# Minibinder design against a TusA family sulfurtransferase

The target is a sulfurtransferase TusA family protein from Gammaproteobacteria.

Target sequence: MPSDQSLCVTDLKVDMTLDVTGLRCPMPLLKARQQLRAMPAHALLLVRADDPGARRDIPAWLGQADHELVHFADQDGVYEFFIRVGG

Starting minibinder: NRLEQIKLDAFTIMLEVVLEELKKAGESFSKKDQDIFSFYFSKAKRKLKKVSSEKEVRRIMLSIMEELIIRIAKYRGFSYKEMRRKFYKKLNQ

Computed backbone of the complex, before any changes:
Amino acid sequence: MPSDQSLCVTDLKVDMTLDVTGLRCPMPLLKARQQLRAMPAHALLLVRADDPGARRDIPAWLGQADHELVHFADQDGVYEFFIRVGG
Amino acid sequence: NRLEQIKLDAFTIMLEVVLEELKKAGESFSKKDQDIFSFYFSKAKRKLKKVSSEKEVRRIMLSIMEELIIRIAKYRGFSYKEMRRKFYKKLNQ
């Protein structure tokens, strides 16, 4: 039997979704940062972006921030960033 | 790094101010707003390219934010004085 060990994101509880598709650098990053400032610690933000610059810039910024990228998906060129607000 | 964070904080706070003023006016963030932000973001990148002093980064960023406020306030018919007040209030929090 073939293995069925594909793992899916199943139980992430998203507290807020920010859709920044159609926006270009630097707007996806700036809007994500602005939204995160308004959210309580440990909340989960889903950011949807389709700018290739966002694919590079958002993870790069998160590596220097007090937030955590807990999951990333690429849905046919729409990037989904699941970001846990730091405490 | 710290210097990059100072730049990003200023633009993030300015976006917050602009979004609040747009909400009060019943207006939406448009392509022209995006173009204005992109213009000043590029200007900031150029002016900060070889700057390593935190004090100098802050000085340059405040000058750029003042220009941005003037540009948005003029185009949208918002109060320059009120936008400036909100920006500095949020910056000092």

All structures and binding outcomes here are computed predictions, with no affinity measurements behind them.

## 1. Q5→E

Q5→E, in the binder's first helix, gives a better predicted binder than the starting design. Glutamine hydrogen-bonds to target R33, whereas glutamate forms a salt bridge with it and adds a hydrogen bond to target W61. The likely benefit is a negative charge beside the arginine with no loss of reach. This mutant becomes the current lead.

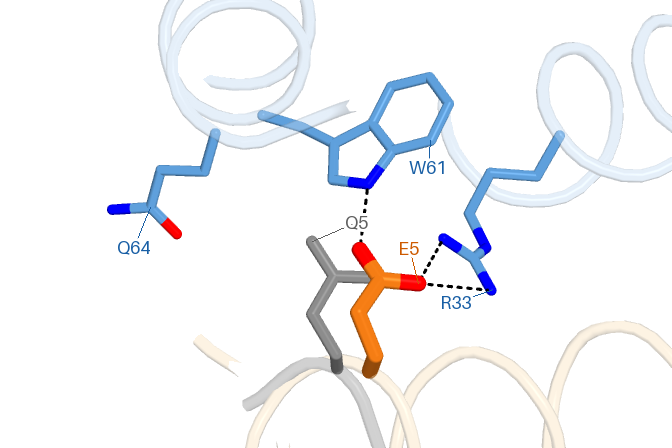
Q5→E beside target R33, W61 and Q64, with the old side chain in gray, the new one in orange and target residues in blue. These views use one predicted model apiece and draw its polar contacts as dashes; the text goes by what most predictions agree on, which may be fewer bonds.

## 2. L8→S and L15→Q

With L8→S and L15→Q, the mutant ranks far lower than the current lead. In the lead, L8 rests against target R33, and L15 against target M27, L30 and K31. The mutant has no reliable modelled pose. Making both first-helix leucines polar probably removes needed hydrophobic surface, though their separate effects are unknown.

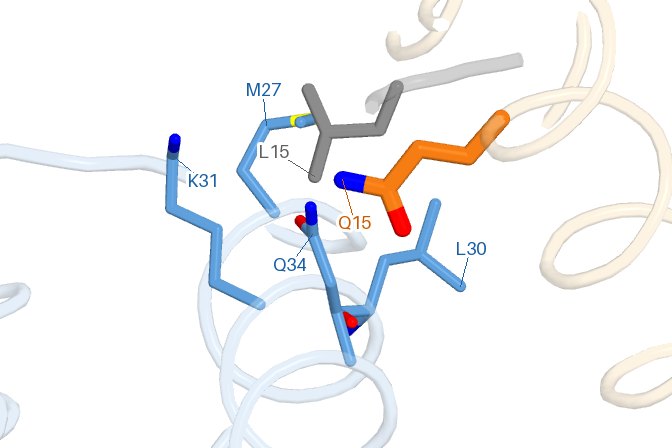
L15→Q with target M27, L30, K31 and Q34.

## 3. L8→D

L8→D alone is computed to be strongly unfavorable. The leucine's packing against target R33 gives way to a salt bridge with the same residue. That pairing apparently cannot repay the loss of nonpolar contact, perhaps because binder E5 and D9 already supply negative charge nearby.

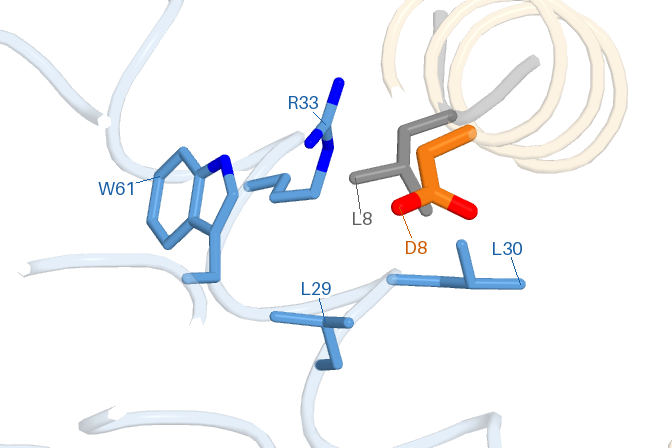
L8→D among target L29, L30, R33 and W61.

## 4. D9→R, T12→Y and I13→M

Together, D9→R, T12→Y and I13→M make a much poorer predicted binder. In the current lead, D9 forms a salt bridge with target R33, T12 hydrogen-bonds to that arginine and packs against it and target Q34, and I13 only grazes target R37. No dependable pose emerges for the mutant. Charge repulsion at position 9 and crowding at position 12 are both plausible causes.

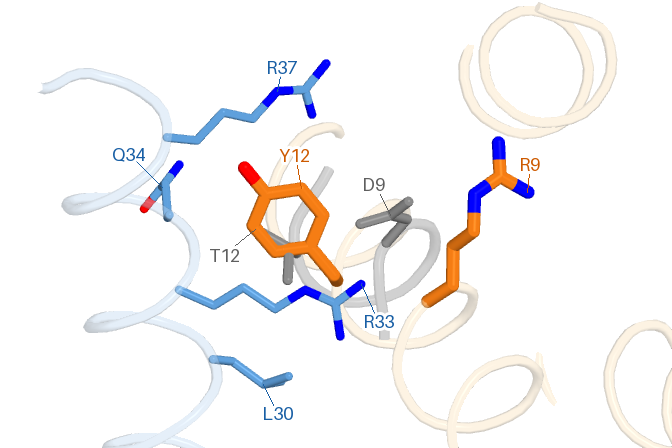
T12→Y and D9→R with target L30, R33, Q34 and R37.

## 5. L8→H, D9→L and L19→E

The combination of L8→H, D9→L and L19→E ranks worse than the current lead. H8 packs against target L29 and R33, but L9 loses the salt bridge to R33 and hardly reaches the target. Farther along the helix, E19 turns marginal contacts into a salt bridge with target K31 and a hydrogen bond to target Q34. Losses at positions 8 and 9 may outweigh that gain.

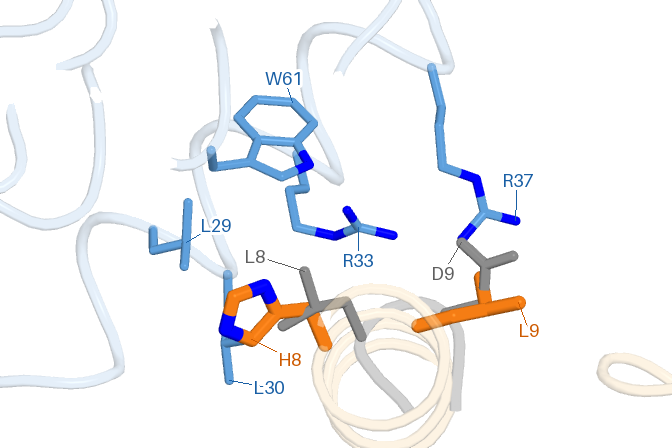
L8→H and D9→L near target L29, L30, R33, R37 and W61.

## 6. L8→F, F11→Q and T12→N

L8→F, F11→Q and T12→N are together predicted to diminish binding sharply. The original side chains form a strip on the first helix, with L8 against target R33, F11 against target L30, and T12 against target R33 and Q34. The mutant cannot be placed on the target with confidence. The strip probably depends on shape and nonpolar surface, but no single substitution can be blamed.

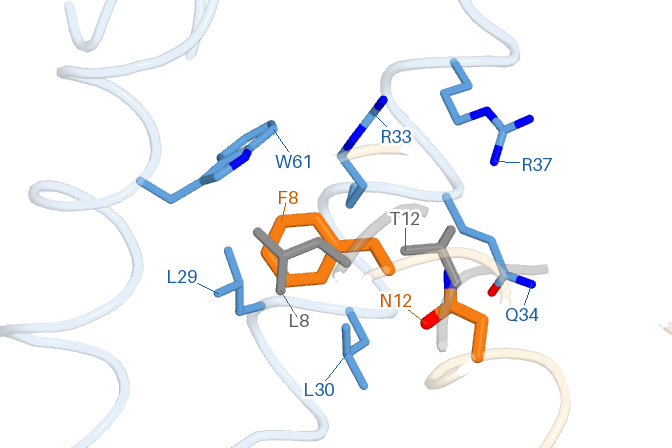
L8→F and T12→N with target L29, L30, R33, Q34, R37 and W61.

## 7. E5→D and I13→E

The mutant carrying E5→D and I13→E ranks far lower. The shorter D5 loses glutamate's bonds to target R33 and W61 and only brushes target A60 and Q64. The pose shifts, and binder E13 and E16 now pair with R33, while binder N1, L8 and F11 lose their contacts with target Q64, R33 and L30, respectively. Moving the acidic groups along the helix may draw it away from its better fit.

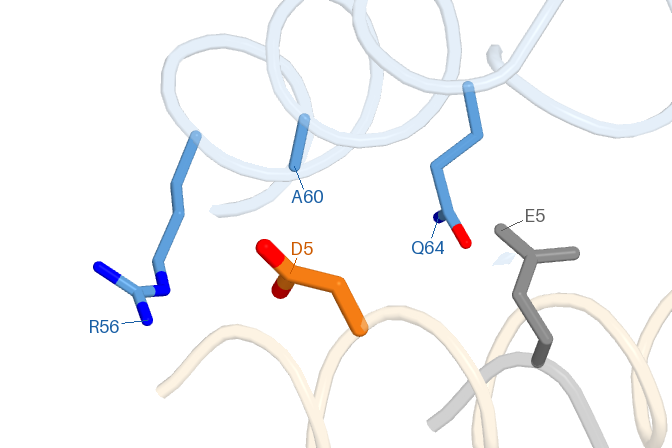
E5→D with target R56, A60 and Q64, the old binder being overlaid on the new pose.

## 8. M14→L

M14→L is predicted to boost binding. Neither side chain holds a steady contact with the target. Elsewhere, binder F29 gains packing against target K31, and binder S38 loses a hydrogen bond to the backbone of target C25. These changes do not clearly explain the result, although leucine might help the first helix settle within the binder's fold. The substitution is carried into the current lead.

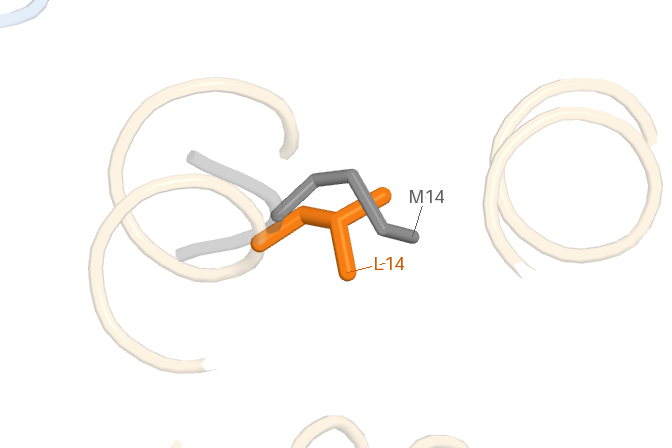
M14→L, with no target residue near enough to be drawn.

## 9. F11→N

F11→N yields a poorer predicted binder than the current lead. Asparagine still touches target L30, as phenylalanine does. A small polar amide presumably covers that leucine less well than a broad aromatic ring, so keeping a contact need not preserve its value.

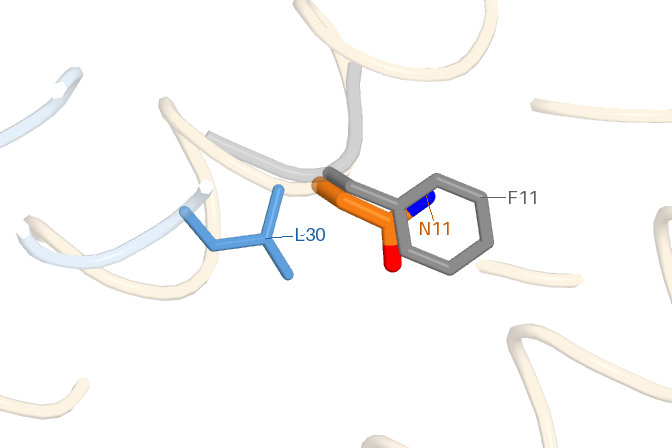
F11→N beside target L30.

## 10. F11→L, L19→F and Q34→R

Combining F11→L, L19→F and Q34→R in the binder is computed to be highly unfavorable. In the current lead, F11 lies against target L30 and L19 against target Q34. The binder's own Q34, in its second helix, packs against target L23 and M27 and hydrogen-bonds to the backbone of target R24. The mutant's pose is too uncertain to interpret, and any of these altered sites could contribute.

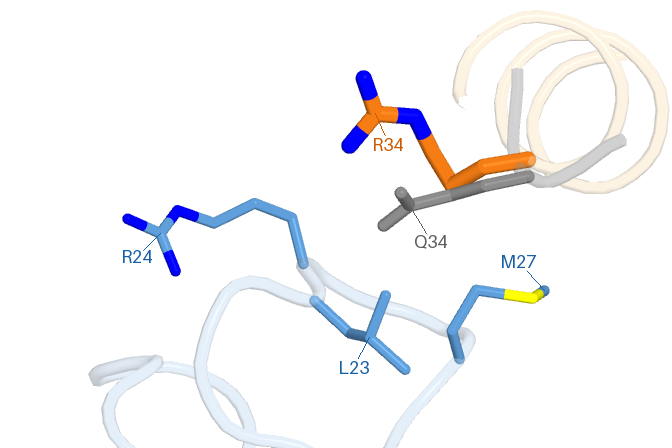
Binder Q34→R with target L23, R24 and M27.

## 11. L19→E and K31→E

With L19→E and K31→E, the binder ranks higher. E19 trades packing against target Q34 for a hydrogen bond to it and a salt bridge with target K31. In the second helix, E31 replaces a lysine uncomfortably close to target R24 and forms a salt bridge with that arginine.

Better charge matching seems to outweigh some packing lost at binder T12, L15 and F29. Neither substitution is isolated, but the result suggests that E19 was not the liability in mutant 5. Both join the current lead.

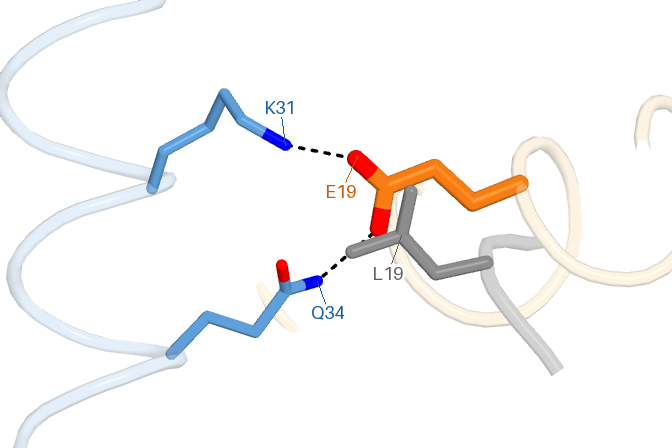
L19→E beside target K31 and Q34.

## 12. E5→Y, L8→V and D35→W

E5→Y, L8→V and D35→W produce a far poorer predicted binder. Y5 hydrogen-bonds to target R33 and makes a backbone hydrogen bond with target Q64, but gives up the R33 salt bridge and the bond to target W61. V8 still packs against target L29 and R33 and also touches W61.

In the second helix, W35 loses aspartate's salt bridge with target R24 and finds no steady partner. Binder T12 also loses its hydrogen bond to R33. Removing charge partners from both arginines is a likely cost.

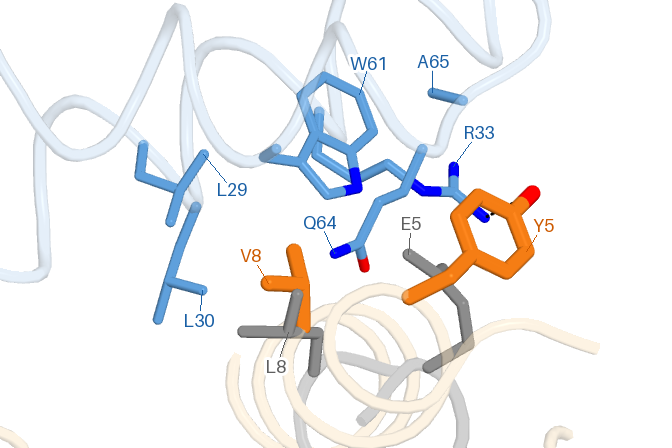
L8→V and E5→Y with target L29, L30, R33, W61 and Q64.

## 13. F11→I and F29→M

The pairing of F11→I and F29→M ranks worse than the current lead. I11 stays against target L30, and M29, in a binder loop, stays against target M27. Binder E31 gains a backbone hydrogen bond with target R24, while binder L8 loses contact with target L29. The aromatic rings may fit these nonpolar surfaces better, in keeping with mutant 9, though their shares cannot be separated.

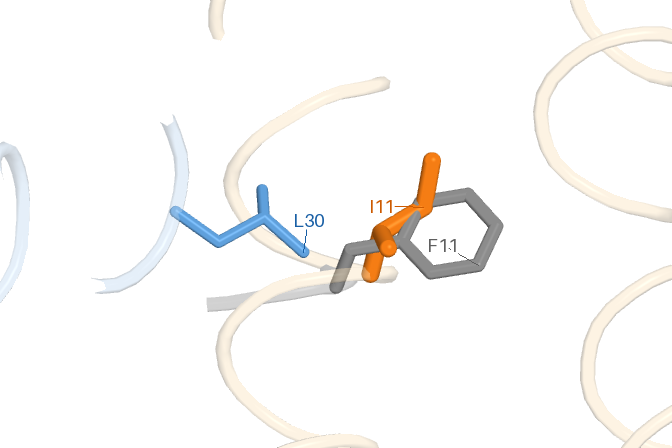
F11→I beside target L30.

## 14. L8→H and L15→Y

L8→H with L15→Y is predicted to diminish binding greatly. H8 keeps leucine's partners, target L29 and R33. Y15 stays on target M27 but leaves target L30, touching target K31 and Q34 and hydrogen-bonding to the lysine. Binder E19 loses its salt bridge to that same lysine, so the tyrosine may be displacing a more useful interaction. The polar ring at position 8 could add to the cost.

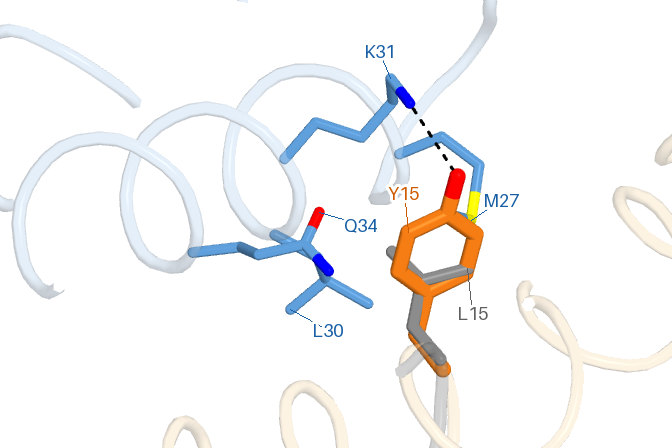
L15→Y with target M27, L30, K31 and Q34.

## 15. S38→A and V57→A

S38→A and V57→A leave the ranking about the same. Position 38, in the second helix, only skims target C25 and P26 as either serine or alanine. Position 57, in the third helix, has no steady target contact. Binder L15 regains packing against target K31, but neither trimmed side chain appears important here. The current lead stays unchanged.

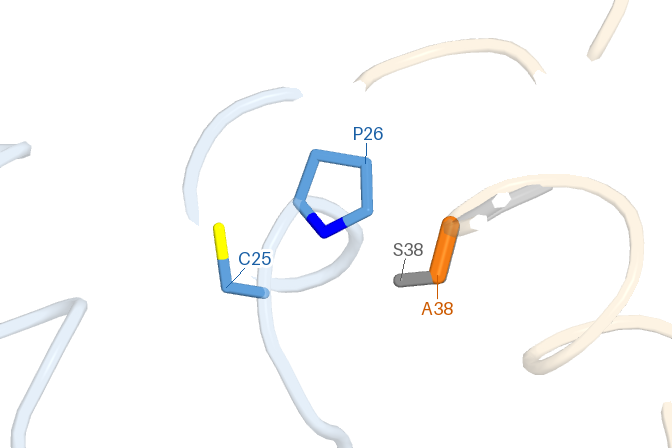
S38→A near target C25 and P26.

## 16. N1→S, K7→M and E16→D

The set N1→S, K7→M and E16→D is computed to be favorable. S1 keeps the backbone hydrogen bond with target Q64, and position 7 has no steady target contact before or after. Where E16 packs against target Q34, D16 hydrogen-bonds to it and forms a salt bridge with target R37.

Binder L15 also picks up packing against target K31, and S38 a hydrogen bond to the backbone of target C25. The shorter acid offers the most visible explanation, but it is not tested alone. All three substitutions pass into the current lead.

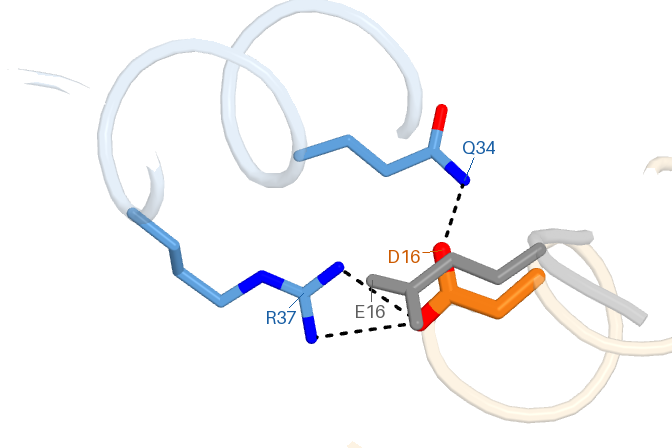
E16→D beside target Q34 and R37.

## 17. S1→E and F41→H

S1→E and F41→H make little difference to predicted binding. E1 loses the backbone hydrogen bond and remains only faintly in touch with target Q64. In the second helix, H41 keeps phenylalanine's packing against target P26 but not against C25. These positions seem fairly tolerant, and the current lead is retained.

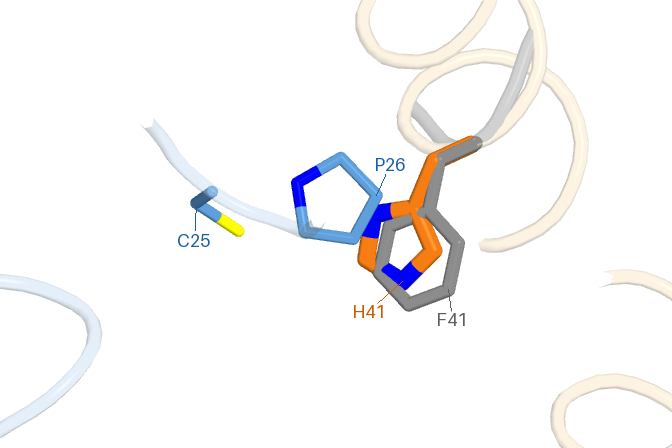
F41→H near target C25 and P26.

## 18. Q34→R

On its own, binder Q34→R ranks lower than the current lead. Arginine still packs against target M27 but loses glutamine's contact with target L23 and its hydrogen bond to the backbone of target R24. Binder F37 also comes away from target L30. A longer, positive side chain probably suits this arginine-bearing loop poorly, which may be part of the problem in mutant 10.

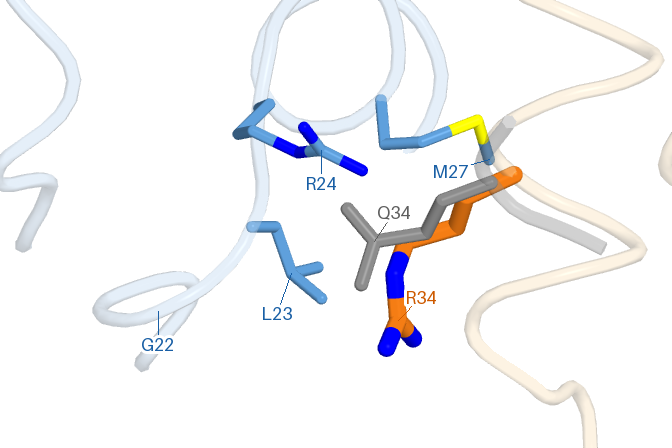
Binder Q34→R with target G22, L23, R24 and M27.

## 19. L15→Y

L15→Y alone makes a much poorer predicted binder. Tyrosine keeps leucine's contacts with target M27, L30 and K31 but loses target Q34. Binder E19 loses its hydrogen bond to that glutamine and binder F37 its packing against L30, although binder D9 gains a salt bridge with target R37. The larger ring seems to disturb its neighbors, and this substitution could by itself account for mutant 14's outcome.

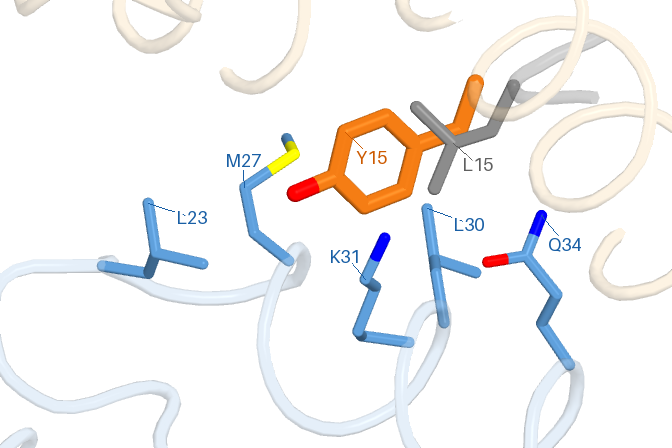
L15→Y among target L23, M27, L30, K31 and Q34.

## The final design and what the target favors

The best design is mutant 16, which carries N1→S, Q5→E, K7→M, M14→L, E16→D, L19→E and K31→E. It ranks far higher than the start, and its interface is predicted with confidence.

Final sequence: SRLEEIMLDAFTILLDVVEEELKKAGESFSEKDQDIFSFYFSKAKRKLKKVSSEKEVRRIMLSIMEELIIRIAKYRGFSYKEMRRKFYKKLNQ

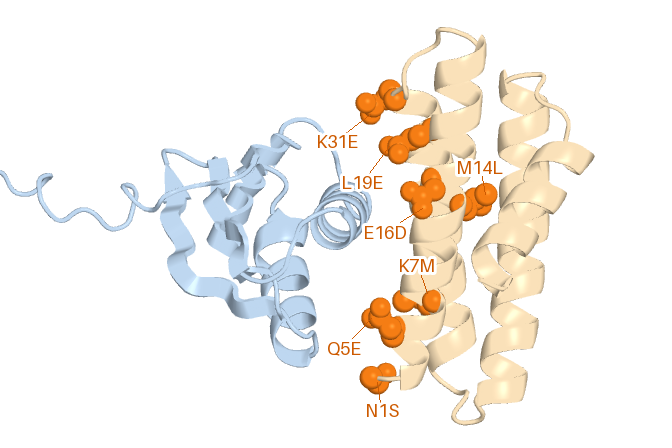
The final complex, with the target in pale blue, the binder in pale orange and side chains that differ from the start as orange spheres.

The predictions favor a closely fitted nonpolar center over target M27, L29 and L30. Binder L8, F11 and L15 supply it from the first helix, supported by F29 and F37. Leucine is preferred at positions 8 and 15 and phenylalanine at 11, since every mutant replacing one of them ranks lower. The clearest things to avoid are aspartate at 8, asparagine at 11 and tyrosine at 15, each unfavorable alone.

Around that center, the predictions favor acids facing the target's basic residues. Binder E5 and D9 meet R33, D16 meets R37, E19 meets K31, and E31 and D35 meet R24. Only E5 has its benefit isolated, and its reach to target W61 appears useful too. Acids seem to help where they complete a charge pair without displacing central packing or shifting the pose.

Compact or neutral polar side chains complete the modelled interface, with binder T12 bonding to target R33 and binder Q34 to the backbone of target R24. Arginine at binder position 34 is disfavored. Positions 1, 38, 41 and 57 appear more forgiving, while leucine at 14 is favored despite having no steady contact with the target.